The binding site on this flavin reductase like domain-containing protein from Pseudobutyrivibrio posed a problem of mixed chemistry. Its helices, strands and loops presented amides, histidines and charges of both signs among scattered aliphatic side chains. A binder had to bury nonpolar surface while compensating the polar groups that it stripped of water. All structures and effects described here came from computation, not from experiment.

Target sequence: MHTFQPYPIDMLEWNPIQKVADEGIAIVAEADGVVNAMSSHNGGVGHMWGKNVVYGFLRNTRYTKELLDRSEYFSACFFDMNDKNNVQLMKVLDQLSGRNEDKLKLCHVNIEHALNAPYIDEANFIILCRKIAAVPMTENTILDEKILTENYTAKHLDDFHTMYIGEILDIRAR

Starting design, a 64-residue minibinder: SLDELLALDDPQELKDYLQENFPPEDLSSADLSEDVDVDSPQGKRIIAAAREIKADVAELRARQ

The two are predicted to dock like this:
Amino acid sequence: MHTFQPYPIDMLEWNPIQKVADEGIAIVAEADGVVNAMSSHNGGVGHMWGKNVVYGFLRNTRYTKELLDRSEYFSACFFDMNDKNNVQLMKVLDQLSGRNEDKLKLCHVNIEHALNAPYIDEANFIILCRKIAAVPMTENTILDEKILTENYTAKHLDDFHTMYIGEILDIRAR
Amino acid sequence: SLDELLALDDPQELKDYLQENFPPEDLSSADLSEDVDVDSPQGKRIIAAAREIKADVAELRARQ
Repeated sequence: MHTFQPYPIDMLEWNPIQKVADEGIAIVAEADGVVNAMSSHNGGVGHMWGKNVVYGFLRNTRYTKELLDRSEYFSACFFDMNDKNNVQLMKVLDQLSGRNEDKLKLCHVNIEHALNAPYIDEANFIILCRKIAAVPMTENTILDEKILTENYTAKHLDDFHTMYIGEILDIRAR
Repeated sequence: SLDELLALDDPQELKDYLQENFPPEDLSSADLSEDVDVDSPQGKRIIAAAREIKADVAELRARQ
């Protein structure tokens, strides 16, 4: 395994839509000396306010969201999904809460830092971000009734997503 | 707790545990309803997800 190297954005060779949809994205956050991560198949990259940005989506109930709300920096991590250990990691990050379990320790992964952002060292592609916006979704902002009812029914009323916009500080790959 | 998860084998208990403790990001609110029948397509997906995470936790703990 080689060290992470800067990856110029104009050399990006993968489709960000398919990368998120098929492989998933892990959001890593840290507050008060505690690091946690969650994964999902929601996310994107773009350009806004003259900045290259990551769009990350966290449900309001996720422990990682509580950490991200109190922090300035985060990372978006991607993994080689041909490795069975990484497939297992991404499932655990999606399906287990870090509130009562140290799921990063359970998964035997190492947390490193770069440009003040925490990241999972076992990733093969990382985007180091400064959080610059947080936009809560509500029932009034979700215009498609089928999406609303399928993803945010009354039993999960407070389980809406918040969209976090992160300024890309650097992209690194190994 | 993960000890509780590792002790569960019954499909109904696995469904209830996952729905109560670890709603996966990719499952819909309908899939997470308490009224989902264990024999329905939705119930089978939830039980399969719970069994997979149970197996993953068991393997990860054994590796320590």

Each step was applied to the best design so far and compared with it, and only improvements were carried forward.

## Step 1: R63V

Binder R63, in the loop after helix 3, hydrogen-bonded to target N85 and rested against H108. With R63V, predicted affinity was essentially unchanged, and the starting design was kept. Valine still touched H108 but lost the bond to N85, while binder L2 gained a backbone hydrogen bond to target E101. The arginine's bond probably contributed little, or its loss was offset.

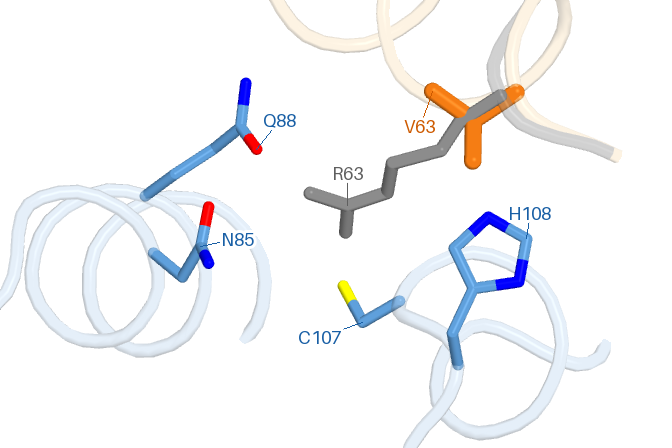
R63V with target N85, Q88, C107 and H108, showing the old side chain in gray, the new one in orange and target residues in blue. Only one of the repeated predictions is pictured each time, with dashes for its possible hydrogen bonds; only those that persist from model to model count as bonds in the text.

## Step 2: S33W/L60W

Tryptophan replaced both binder S33, a loop residue without a steady target partner, and L60 in helix 3. L60 lay against target Q88, L106 and C107 and made a backbone hydrogen bond to H108. The pair was predicted to destabilize the complex greatly and was discarded. No reliable binding pose emerged. An indole may have been too bulky for the leucine's site, but the two substitutions could not be judged separately.

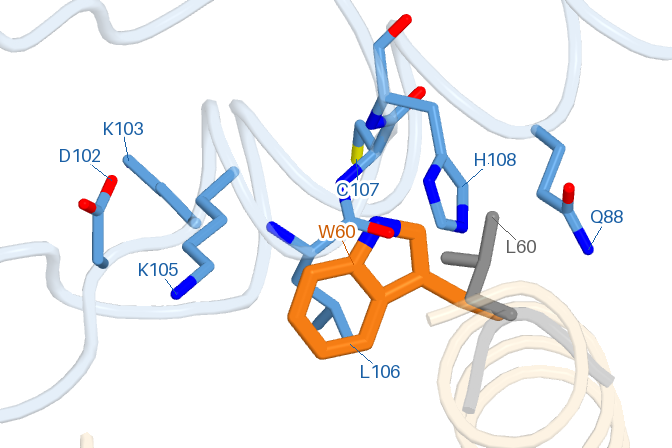
L60W superimposed on the earlier design's pose, near target Q88, L106, C107 and H108.

## Step 3: L18Y

L18, in binder helix 2, had no persistent contact with the target. L18Y outperformed the starting design in silico and became the best design so far. The tyrosine both packed against target Q95 and hydrogen-bonded to it. Elsewhere, binder S29 gained a hydrogen bond to target T153, and binder R63 lost its bond to target N85. The longer, hydroxyl-tipped side chain apparently reached an amide that leucine could not engage.

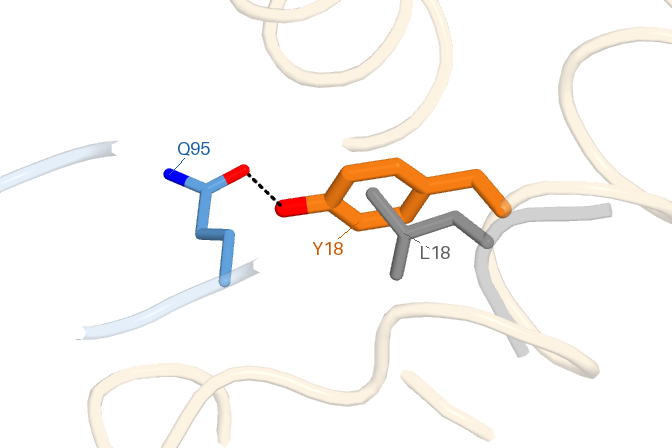
L18Y beside target Q95.

## Step 4: E34P/R61D

Binder E34, in a loop, only grazed target K155, and binder R61, in helix 3, made similarly marginal contact with target L106. A large reduction in affinity was expected from E34P/R61D, so neither substitution was retained. The variant could not be placed on the target with confidence, which such slight contacts did not explain. Proline restricts the backbone and aspartate is a poor helix former, so either may have disturbed the binder's own conformation.

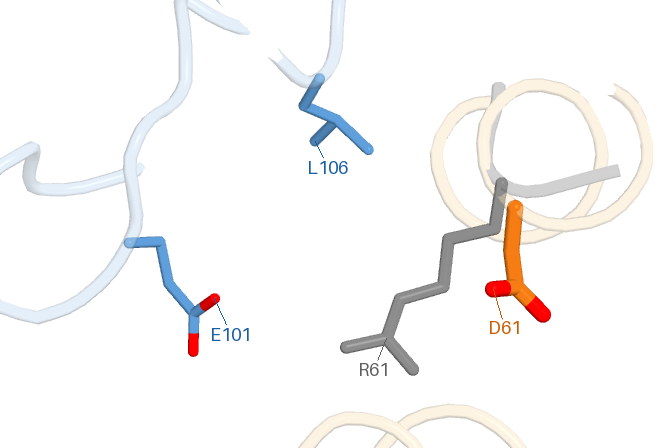
R61D overlaid on the earlier design's pose, with target E101 and L106.

## Step 5: L60N

This substitution put an amide in place of the binder leucine that contacted target Q88, L106 and C107. L60N underperformed severely in silico and was dropped. The modelled complex had no well-defined arrangement. Because asparagine is close to leucine in size, the likely cause was its polarity beside target L106 and C107, perhaps compounded by its lower helix propensity.

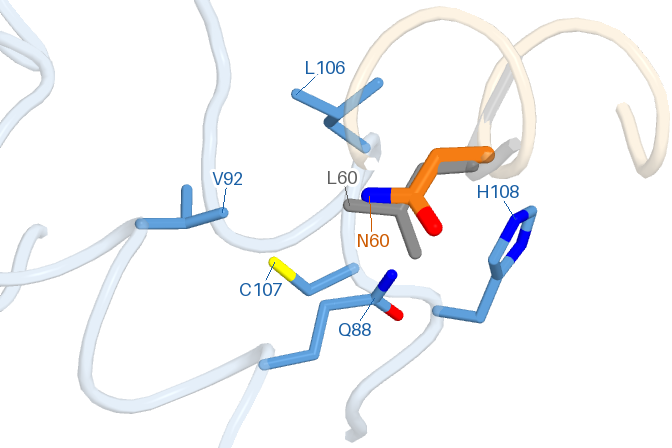
L60N placed on the earlier design's pose, among target Q88, V92, L106, C107 and H108.

## Step 6: S29I

Binder loop residue S29 hydrogen-bonded to the backbone of target E150, Y152 and T153, and also to the T153 side chain. S29I performed about as well in silico as the best design so far, and serine stayed. Isoleucine gave up those bonds and only brushed target Q95. Binder P24 moved from target Q95 to R59, and binder E20 and P23 lost their contacts with target K155 and H156, respectively. The loop seemed to have found another, comparably favorable placement, so the serine's network was not indispensable.

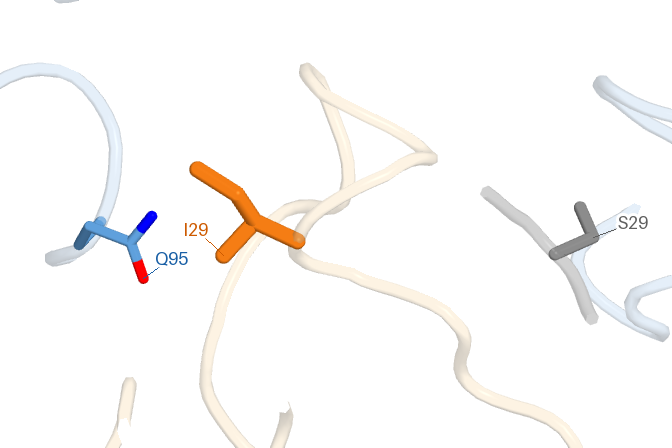
S29I near target Q95, with the old binder superimposed on the new pose.

## Step 7: S29Q/L32N

Amides replaced binder S29, which bonded to the target loop from E150 to T153, and binder L32, which leaned on target K155 and H156. Strong destabilization of the complex was predicted, and the pair was rejected. There was no trustworthy pose from which to read new contacts. Since position 29 had tolerated isoleucine, loss of the nonpolar L32 contact was a plausible cause, although glutamine could also have been responsible.

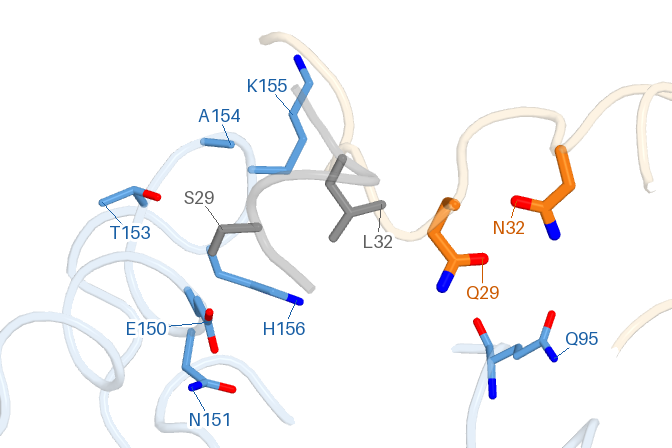
S29Q/L32N overlaid on the earlier design's pose, with target Q95, E150, N151, T153, K155 and H156.

## Step 8: P23Q/P24N

Adjacent prolines in the binder loop were replaced: P23, which touched target H156, and P24, which touched target Q95. P23Q/P24N was expected to enhance affinity greatly and was carried forward with L18Y.

Q23 packed against target R62, hydrogen-bonded to it, and formed a backbone-to-backbone hydrogen bond with target Q95, while N24 maintained contact with Q95. Binder Q19 gained a backbone hydrogen bond to target K155, and binder E25 gained a salt bridge to target R62, though it also neared the negative D94. Losses included the salt bridge from binder E20 to target K155. Proline lacks a backbone NH and limits torsion, so the substitutions probably let the loop settle and bond more effectively. Neither was tested alone.

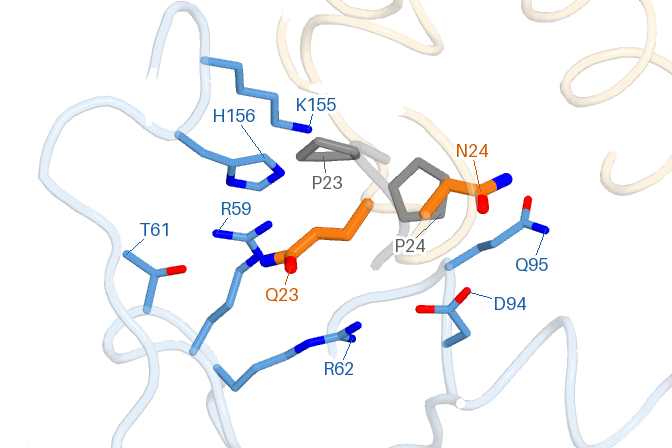
P23Q/P24N with target R59, R62, D94, Q95, K155 and H156.

## Step 9: Q23E

Q23E put a negative charge on the binder residue that engaged target R62 and the backbone of Q95. It was predicted neither to stabilize nor to destabilize the complex appreciably, so glutamine remained. Glutamate kept the packing and the backbone bond, but exchanged the hydrogen bond to R62 for a salt bridge with target K155 and a hydrogen bond to H156. The features shared by both residues may have mattered more than the choice of polar partner.

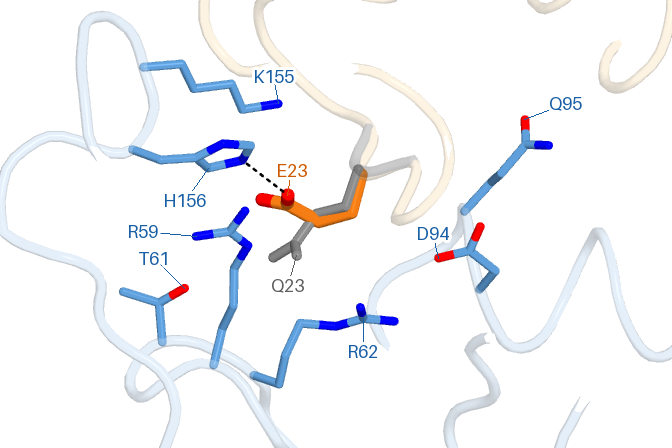
Q23E among target R62, Q95, K155 and H156.

## Step 10: E20V

By this stage, E20 in binder helix 2 made only glancing contact with target K155. E20V left the expected affinity about the same and was not adopted. Valine was equally peripheral, which suggested that the interface no longer drew much from a charge here.

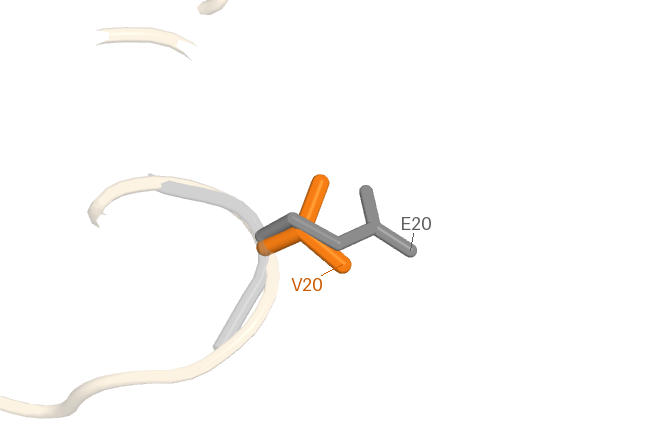
E20V, with no target residue near enough to be drawn.

## Step 11: Q19R/N24D

Binder Q19, in helix 2, made a backbone hydrogen bond to target K155, and binder N24 sat against target Q95. Q19R/N24D underperformed in silico and was set aside. R19 preserved the backbone bond, whereas D24 lost the Q95 contact and lay close to target D94. Binder Y18 also lost its hydrogen bond to Q95, and binder E25 its packing and backbone bond with D94. Repulsion between the aspartates was the likeliest explanation, although an effect of the arginine was not excluded.

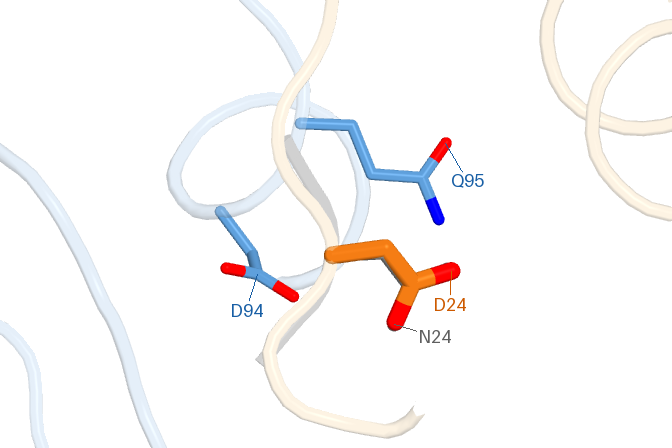
N24D beside target D94 and Q95.

## Step 12: Y18L/S29D

Binder Y18, the partner of target Q95, reverted to leucine, and binder S29, bonded to the target backbone from E150 to T153, became aspartate. The combination was expected to reduce affinity sharply and was not kept. L18 lost Q95 and scarcely reached target K155. D29 remained on the target loop, bonding to the backbone of E150, T153, A154 and H156, while binder E25 lost its salt bridge to target R62. Step 3 implicated removal of the tyrosine, but a charge at position 29 may have added to the cost.

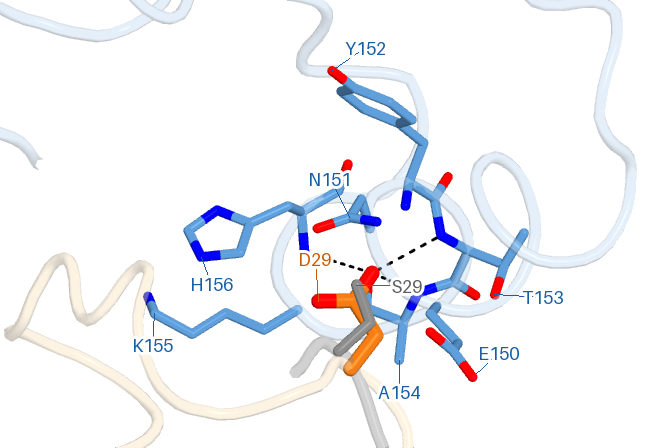
S29D with the target loop from E150 to H156.

## Step 13: D56W

D56, in binder helix 3, formed a salt bridge with target K91 and both touched and hydrogen-bonded to Q88. D56W roughly matched the best design so far in silico, and aspartate was retained. Tryptophan lay against target N85 and Q88. Binder E59 and L60 lost their contacts with Q88, but binder E52 gained a hydrogen bond to it and packed against K91. The new contacts apparently balanced those surrendered.

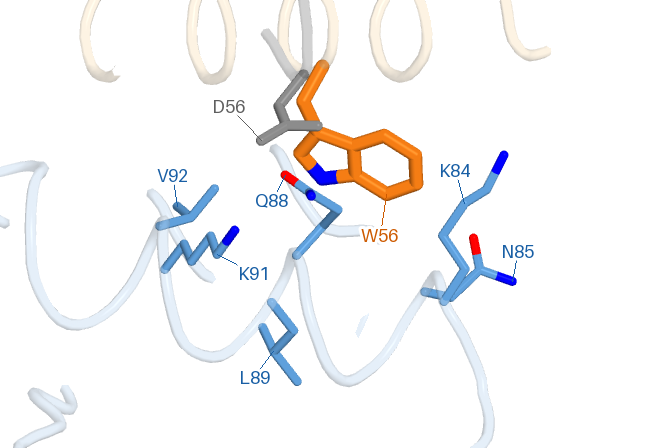
D56W near target K84, N85, Q88, K91 and V92.

## Step 14: D26N

Binder loop residue D26 lay near the like charge of target D94. Neutralizing it with D26N produced no clear change in predicted stability, and the substitution was not carried forward. Asparagine made only faint contact with target H41, and binder E52 gained packing against target K91. The repulsion had probably been weak, perhaps because water screened it.

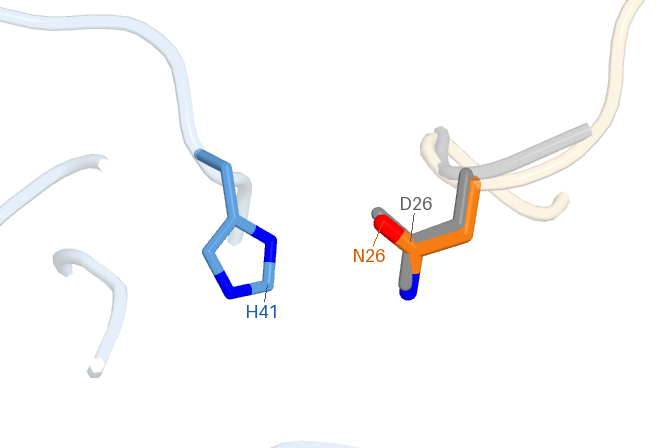
D26N beside target H41.

## Step 15: L60S

L60S placed a small polar side chain where the binder leucine met target Q88, L106 and C107. It was predicted to destabilize the complex, so leucine stayed. Serine retained the backbone hydrogen bond to target H108 and contact with L106, but no longer reached Q88 or C107. Together with L60N, this suggested that the site favored a nonpolar side chain large enough to span these residues.

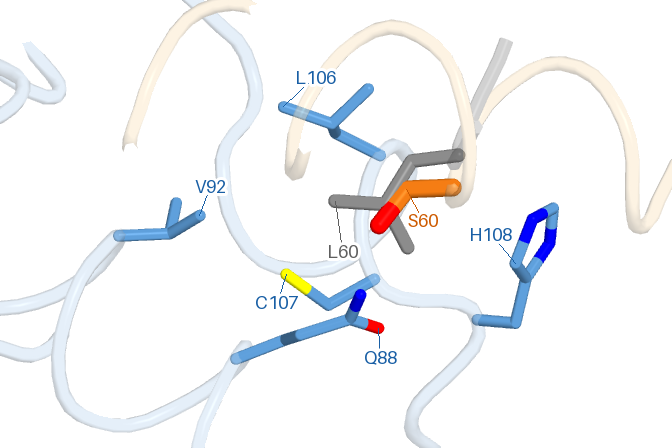
L60S among target Q88, V92, L106, C107 and H108.

## Step 16: E25D

Binder loop residue E25 formed salt bridges with target R59 and R62, hydrogen-bonded to N42 and touched S40. It also packed against target D94 and made a backbone hydrogen bond to it, with their negative charges close together. E25D was predicted to stabilize the complex and was accepted.

Aspartate lost both salt bridges but kept the S40 contact and the bonds to N42 and D94, and it added a hydrogen bond to the backbone of target H41. Neither binder D25 nor D26 now crowded the charge of D94, and binder Q23 gained contact with target H156. A better fit and less repulsion probably outweighed the lost ion pairs.

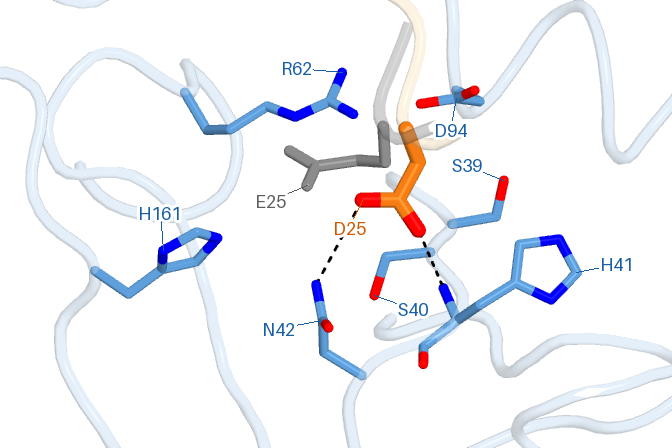
E25D with target S40, H41, N42, R62 and D94.

## The best design and what the predictions favored

The best design overall carried L18Y/P23Q/P24N/E25D. It far outperformed the starting design in silico, and its interface was predicted with confidence.

Final sequence: SLDELLALDDPQELKDYYQENFQNDDLSSADLSEDVDVDSPQGKRIIAAAREIKADVAELRARQ

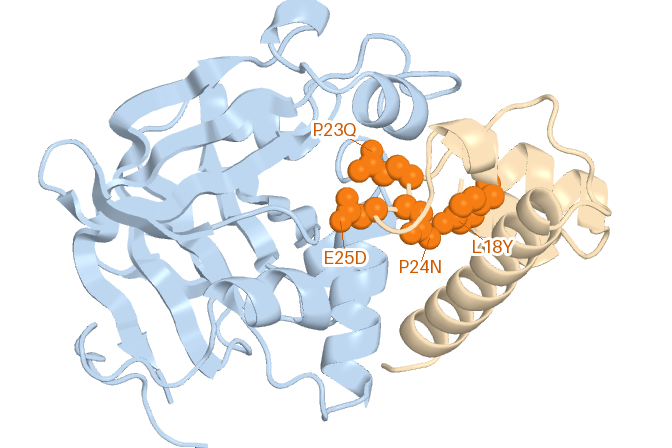
The whole final complex, with the target in pale blue, the binder in pale orange and side chains that differ from the start as orange spheres.

The predictions favored a binder that surrounded target Q95 and L96, using tyrosine at position 18 to bond to Q95 and nonpolar L2, F22 and I53 to cover L96, although those three were never varied. In the binder loop, they favored polar residues over the proline pair: glutamine or glutamate at 23, bonded through its backbone to target Q95, and asparagine at 24. At binder position 25, the shorter aspartate suited target S40, H41 and N42 better than glutamate did.

On binder helix 3, leucine was preferred at position 60, against target L106 and C107. Binder E52, D56 and E59 complemented target K84, Q88 and K91, though position 56 also accepted tryptophan. Single substitutions at binder positions 20, 26, 29 and 63 made little predicted difference.

The predictions argued most directly against small polar residues at binder position 60, leucine at 18 and the proline pair at 23 and 24. Evidence from paired substitutions also counselled, less firmly, against a negative charge at 24 or 29, a polar residue at 32, and the combinations S33W/L60W and E34P/R61D.